# Designing a minibinder against a HicB-like antitoxin

Our target is the HicB-like antitoxin of toxin-antitoxin system domain-containing protein from Selenomonadaceae.

Here is its sequence: MKHYYPAVFETAEEGGYTVTIPDIEGCFTEGRTLEQAMWMAQDAIGCMLEGTDEKDYPRARGVKSVDTSEFADCFVTLVEFDRQIYEQRCRDILIAREQLAALA

And here is our starting binder: MRDLVKDDRSLRRALNRAAGAAERSAEGLERFKELIEILRELIEAYAGNEQFNLPDPERYLRASETILERAERR

Here is the predicted structure of the unmutated complex.
């Protein structure tokens, strides 16, 4: 099942993004590009929600309900989270790390 | 827990969970501050090495410090 969380993307003068997901306490990350920041946000969501039944996932507020007064240069957009995709990514990363460890 | 330094995802999870605890209590806030200091020391000790598979470790540290400042104002 797909879930959509509003996320605040802060931009930096030098480029890059800091991402905060207000409906998931402590969920933040960064990325060099928008694409990378989105990937990292999905990973951060999965990390925070690991072990939680989907019925108990934090409720997502609407994009317009996100308070951005604490953020300087930012925009709000939705981050799509799919538990099955996240779990497959975790398996792929583990396999890749085991292969690299074997080469070292 | 012992493999936290060897696994960047586990380190990020620990930081994110501490940030969440900081939003819930003063005790959580103090723990988050301690973890940020540990993160700074690890980044300085391992600058540019493979232990941190973060796109930009300095940006991650700055993001953590910003989150801390926001929690302190609440």
């Amino acid at each position: 099942m797909k879930h959509y969380y509003p996320a605040v993307f802060e931009t930096a003068e030098e480029g890059g993004y800091t991402v905060t997901i207000p409906d998931i306490e402590g969920c933040f990350t960064e990325g060099r590009t928008l694409e990378q920041a989105m990937w990292m946000a999905q990973d951060a969501i999965g990390c925070m929600l690991e072990g939680t039944d989907e019925k108990d996932y934090p409720r997502a507020r609407g994009v317009k309900s996100v308070d951005t007064s604490e953020f300087a240069d930012c925009f709000v957009t939705l981050v799509e989270f799919d538990r099955q995709i996240y779990e497959q990514r975790c398996r792929d990363i583990l396999i890749a790390r085991e292969q690299l460890a074997a080469l070292a | 827990m012992r493999d936290l330094v060897k696994d960047d995802r586990s380190l990020r999870r620990a930081l994110n969970r501490a940030a969440g605890a900081a939003e819930r209590s003063a005790e959580g806030l103090e723990r988050f501050k301690e973890l940020i200091e540990i993160l700074r020391e690890l980044i300085e000790a391992y600058a540019g090495n493979e232990q941190f598979n973060l796109p930009d470790p300095e940006r991650y540290l700055r993001a953590s410090e910003t989150i801390l400042e926001r929690a302190e104002r609440r």

Every structure and outcome that follows is computed, so take them as plausible predictions that no measurement has checked.

## Helices 4 and 2 at the interface

We begin with R70E. The binder's R70, on helix 4, forms salt bridges with target E10 and E70 and rests against F71. The prediction: a far worse binder. The model finds no reliable placement for it, plausibly because a negative charge now faces two others.

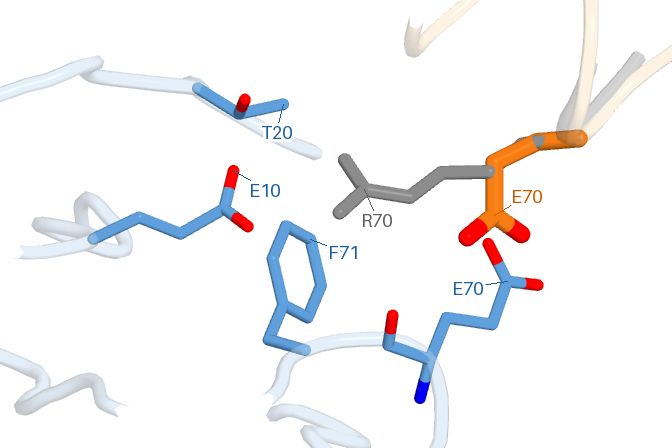
R70E overlaid on the earlier pose, with the old side chain gray, the new one orange, and target E10, E70 and F71 blue. In every panel, a dashed line is a polar contact in that particular model; the text counts only contacts that most of the models share.

Next is I67M, at a helix 4 residue lying against target F28. Predicted affinity is roughly maintained. Methionine also reaches F28, so one hydrophobic side chain seems to stand in for another. We keep the starting design.

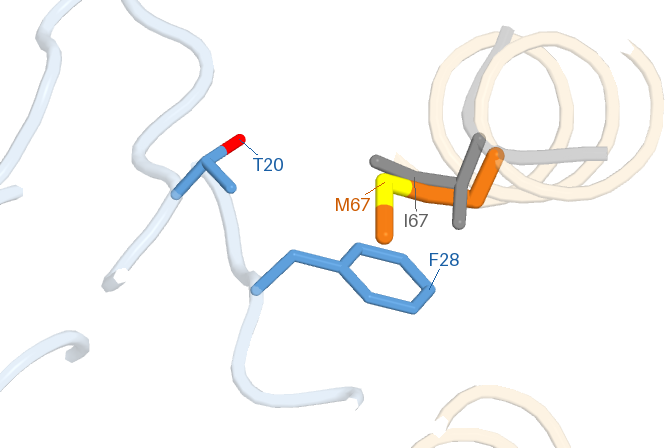
I67M beside target T20 and F28.

R13G/N16V takes us to helix 2. R13 touches target C47 and pairs with E50, while N16 hydrogen-bonds to the target backbone at G26 and F28. Carrying both mutations, the binder is expected to hold far more weakly than the starting design. No trustworthy pose emerges. Lost polar contacts could explain this, as could glycine loosening the helix.

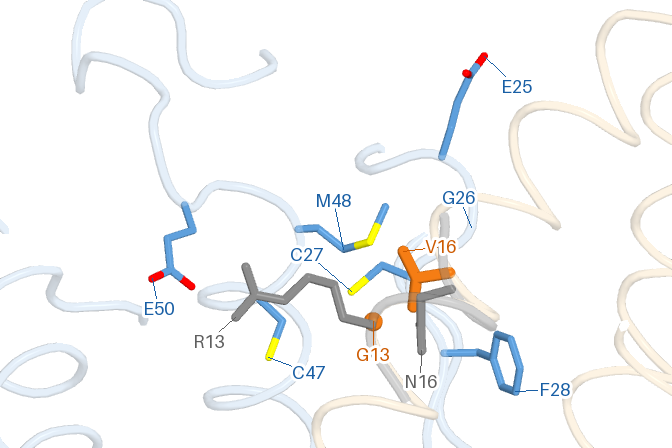
R13G/N16V on the earlier pose, near target G26, F28, C47 and E50.

In D8E/G20N, we change an aspartate paired with target R97 and a glycine that just grazes target E25 and G26. Predicted affinity is sharply down. The binder's placement becomes uncertain, leaving no contacts to tell us which mutation is responsible.

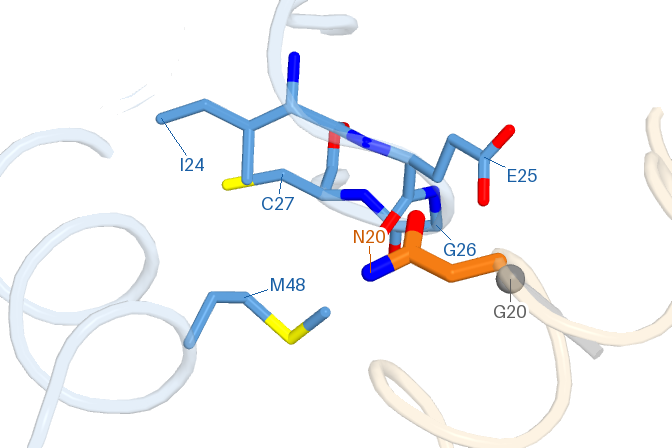
G20N on the earlier pose, beside target E25, G26 and M48.

R70W returns to the arginine that pairs with target E10 and E70. Per the model, it probably lowers affinity a great deal, and no convincing pose remains. Together with R70E, this suggests the site favors positive charge, which bulk cannot replace.

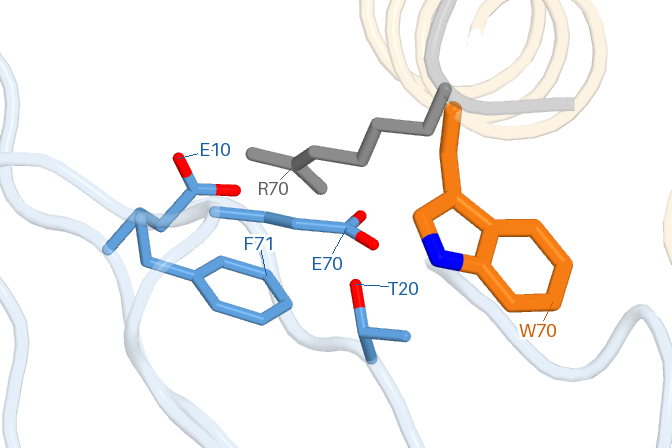
R70W on the earlier pose, facing target E10, E70 and F71.

Now consider T66R, at a helix 4 threonine with no consistent target contact. The calculation suggests better binding. R66 forms a salt bridge with target E14, hydrogen-bonds to T18 and leans on A12. Its length and charge likely let it reach an acidic loop that threonine cannot. This becomes the best design so far.

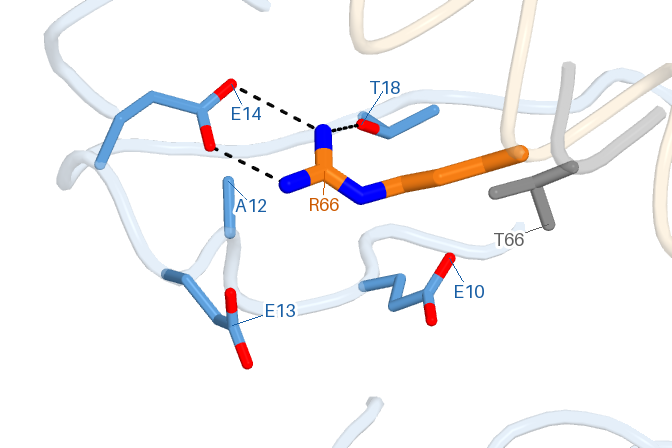
T66R with target A12, E14 and T18.

## Helix 2 and the edges of the interface

On that background we try R12H/R13Y. R12 touches target M40 and pairs with D43, and R13 pairs with target E50. The prediction: a worse binder. H12 makes no lasting contact, and Y13 simply rests on target C47. Giving up both salt bridges is the likely cost.

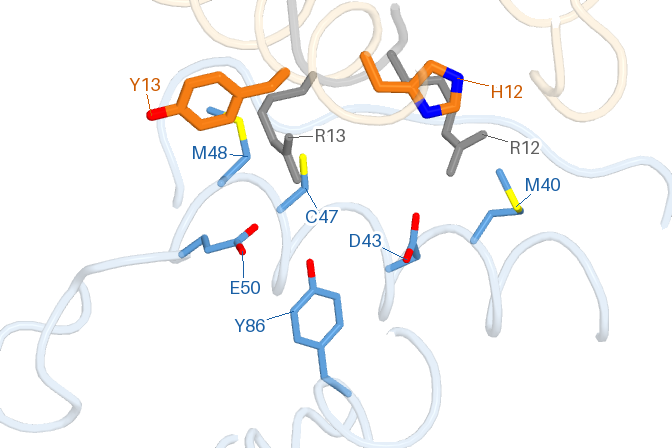
R12H/R13Y near target M40, D43, C47 and E50.

E23N/R70N replaces a glutamate close to the like-charged target E25, along with the arginine that pairs with target E10. Computed affinity worsens greatly, and the model cannot settle on a pose. The earlier mutants at binder position 70 make the lost arginine our main suspect, though E23N is not tested alone.

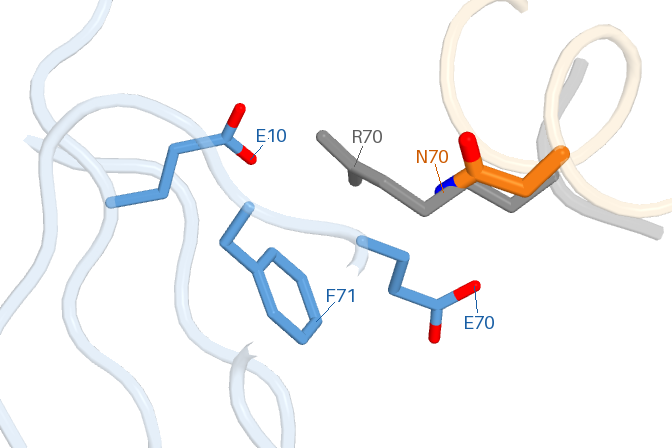
R70N on the earlier pose, near target E10, E70 and F71.

Next comes R24H/A71L. R24 forms a salt bridge with target E25, while A71, on helix 4, has no regular partner on the target. With this pair, the modelled interaction is stronger than that of the best design so far. H24 hydrogen-bonds to target E25, binder R17 gains a hydrogen bond to the target's C47 backbone, and L71 makes no steady contact. We cannot assign the credit, and both mutations go forward.

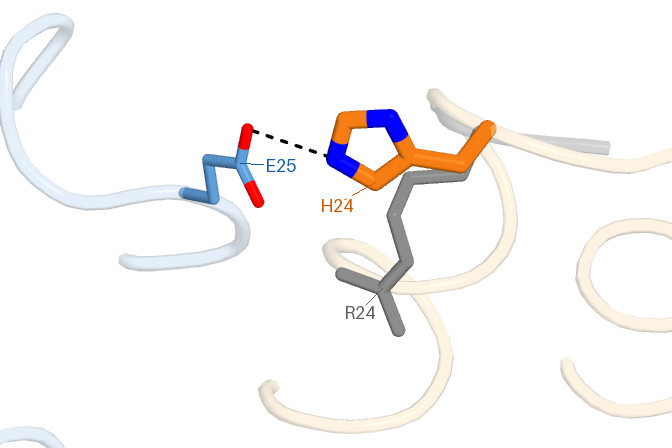
R24H beside target E25.

V5D alters a helix 1 valine that only brushes target R97. Predicted affinity goes down. D5 forms no stable pair with that arginine, and the bond from binder R17 to target C47 disappears. A nearby opposite charge apparently does not guarantee a salt bridge.

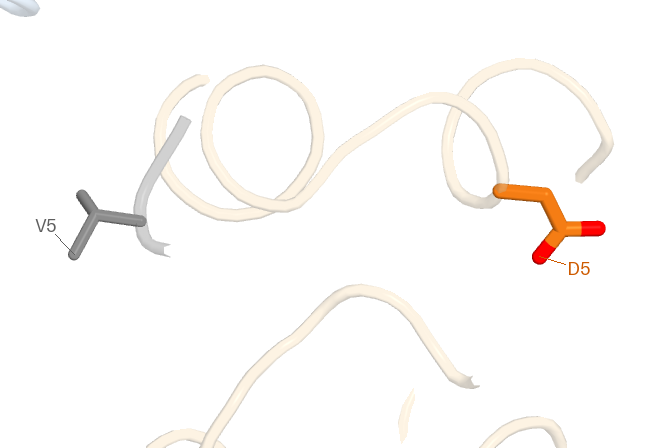
V5D with the old binder laid onto the new pose, and no target residue close enough to draw.

## Around the target's E14, E25 and F28

A63I enlarges a helix 4 alanine sitting against target F28 and E30. According to the model, it probably lowers affinity. I63 touches target T18 and F28, but binder D56 loses its salt bridge to target R32, and binder R59 its hydrogen bond to target G31. The branched side chain may nudge its neighbors out of position.

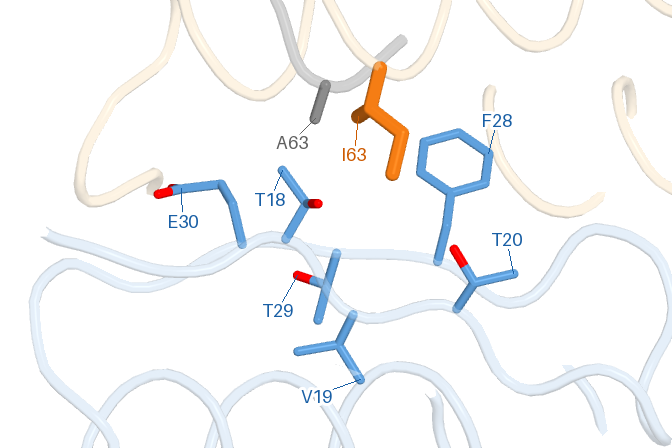
A63I among target T18, F28 and E30.

L4V/H24R changes a leucine with no steady target contact and the histidine bonded to target E25. The calculation suggests essentially unchanged binding. R24 regains its salt bridge, so either residue seems to suit E25, which hints that A71L contributed to the earlier gain. We keep L4 and H24.

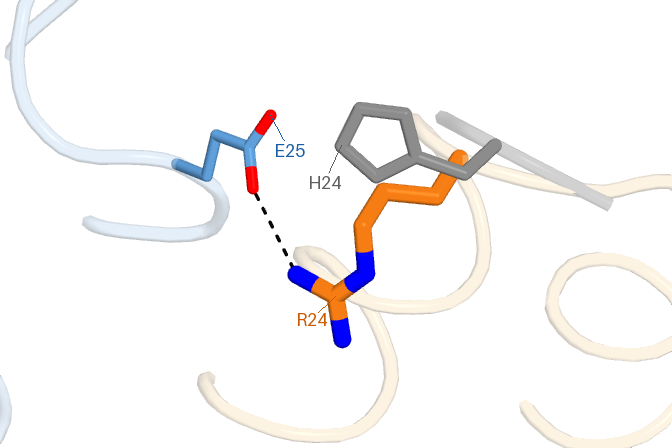
H24R next to target E25.

R62N shortens a helix 4 arginine that lies against target E14. The prediction: no real change in binding. Asparagine keeps that contact, so the charge here seems dispensable. We stay with R62.

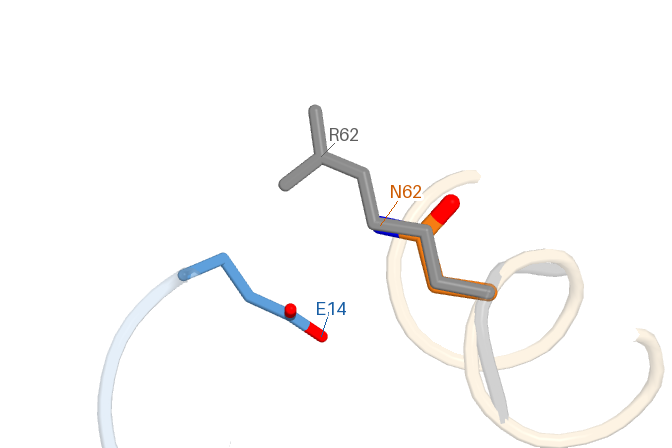
R62N alongside target E14.

R2K/G20Y changes a helix 1 arginine without a regular target partner and the glycine skimming target E25 and G26. Modelled affinity holds about level. Y20 lies against target E25 and M48, so there appears to be room for a ring, but the pair brings no net benefit and we leave it behind.

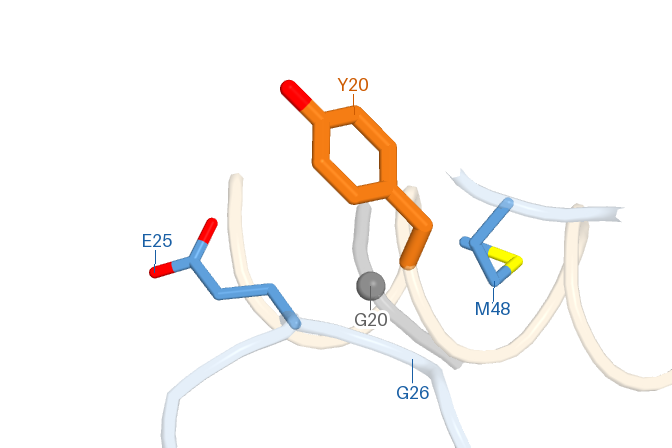
G20Y with target E25, G26 and M48.

S64T adds a methyl group to a helix 4 serine touching target F28. This mutant's predicted interaction roughly matches that of the best design so far. T64 still meets F28, while binder Y60 and A63 lose contacts and R59 gains one with target E14. These shifts may cancel, and S64 stays.

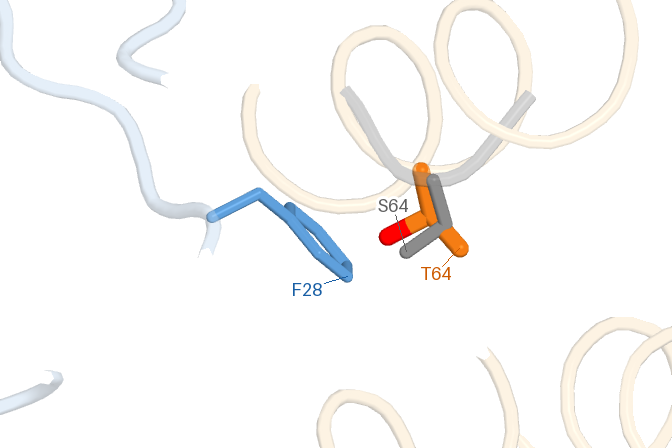
S64T against target F28.

Now take N16F/Y60F. N16 hydrogen-bonds to the target backbone at G26 and F28 and touches M48. Y60 also bonds to the F28 backbone, and rests on target F28 and T29. Predicted affinity is sharply up. F16 nestles among target G26, C27, F28, A44 and M48, and F60 lies on target F28 and E30. Elsewhere, binder L15 reaches target F28, and the backbone of binder F52 bonds to target R97. Burying this largely nonpolar patch probably outweighs the lost hydrogen bonds, though we cannot separate the two mutations. Both go forward.

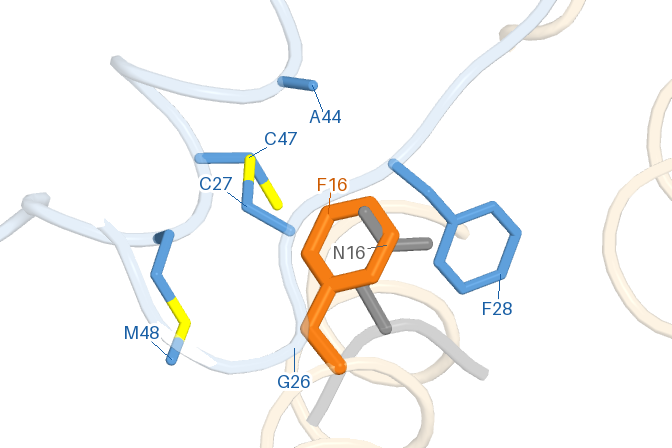
N16F among target G26, C27, F28, A44 and M48.

## The loop before helix 4

L54P changes a loop leucine in glancing contact with target M40. The model says it probably lowers affinity greatly. P54 has no steady contact, and the new contacts of binder L15 and F52 vanish. Proline's constrained backbone may reshape the loop, disturbing more than its own position.

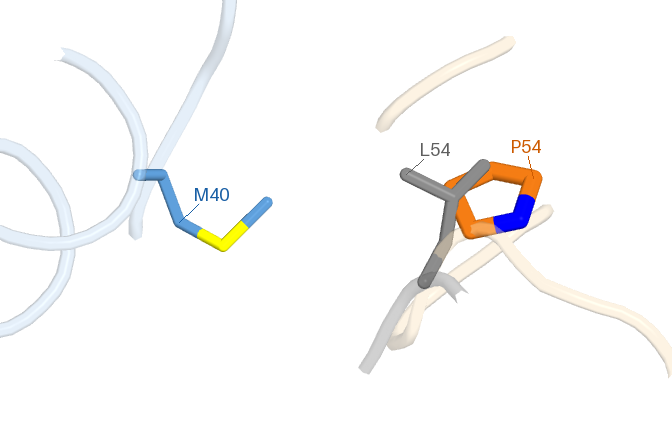
L54P near target M40.

## The whole interface

Our best design overall carries N16F/R24H/Y60F/T66R/A71L and is predicted to bind far better than the start, with a confidently modelled interface.

Its sequence is: MRDLVKDDRSLRRALFRAAGAAEHSAEGLERFKELIEILRELIEAYAGNEQFNLPDPERFLRASERILERLERR

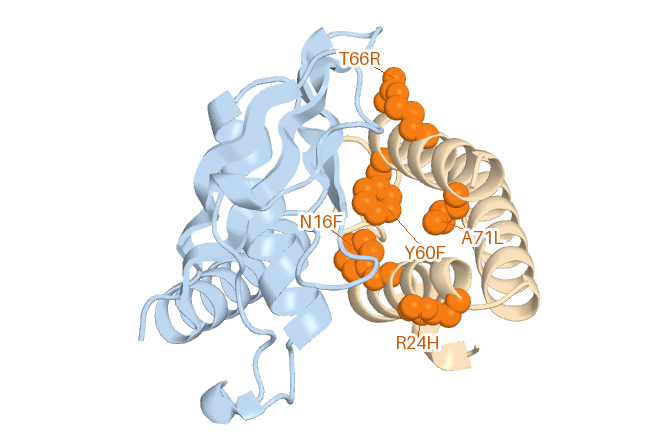
The final complex, with the target pale blue, the binder pale orange and the side chains that differ from the start as orange spheres.

So what does this target want? The predictions favor a hydrophobic center flanked by positive charges. In the center, they favor phenylalanines at binder positions 16 and 60, taken together, covering target F28 and its surroundings. Nearby, binder position 63 does better with alanine than isoleucine, while 64 accepts serine or threonine and 67 accepts isoleucine or methionine.

Around that center, they favor arginines that reach the target's acidic residues: binder R70 to E10, R66 to E14, and, tested as a pair, R12 to D43 and R13 to E50. Charge seems less important at binder position 62, and position 24 appears to take histidine or arginine.

The predictions advise against replacing binder R70, stripping the arginines from 12 and 13, placing aspartate at 5 or putting proline at 54. Those last two show that a residue can matter to predicted binding even when it hardly meets the target.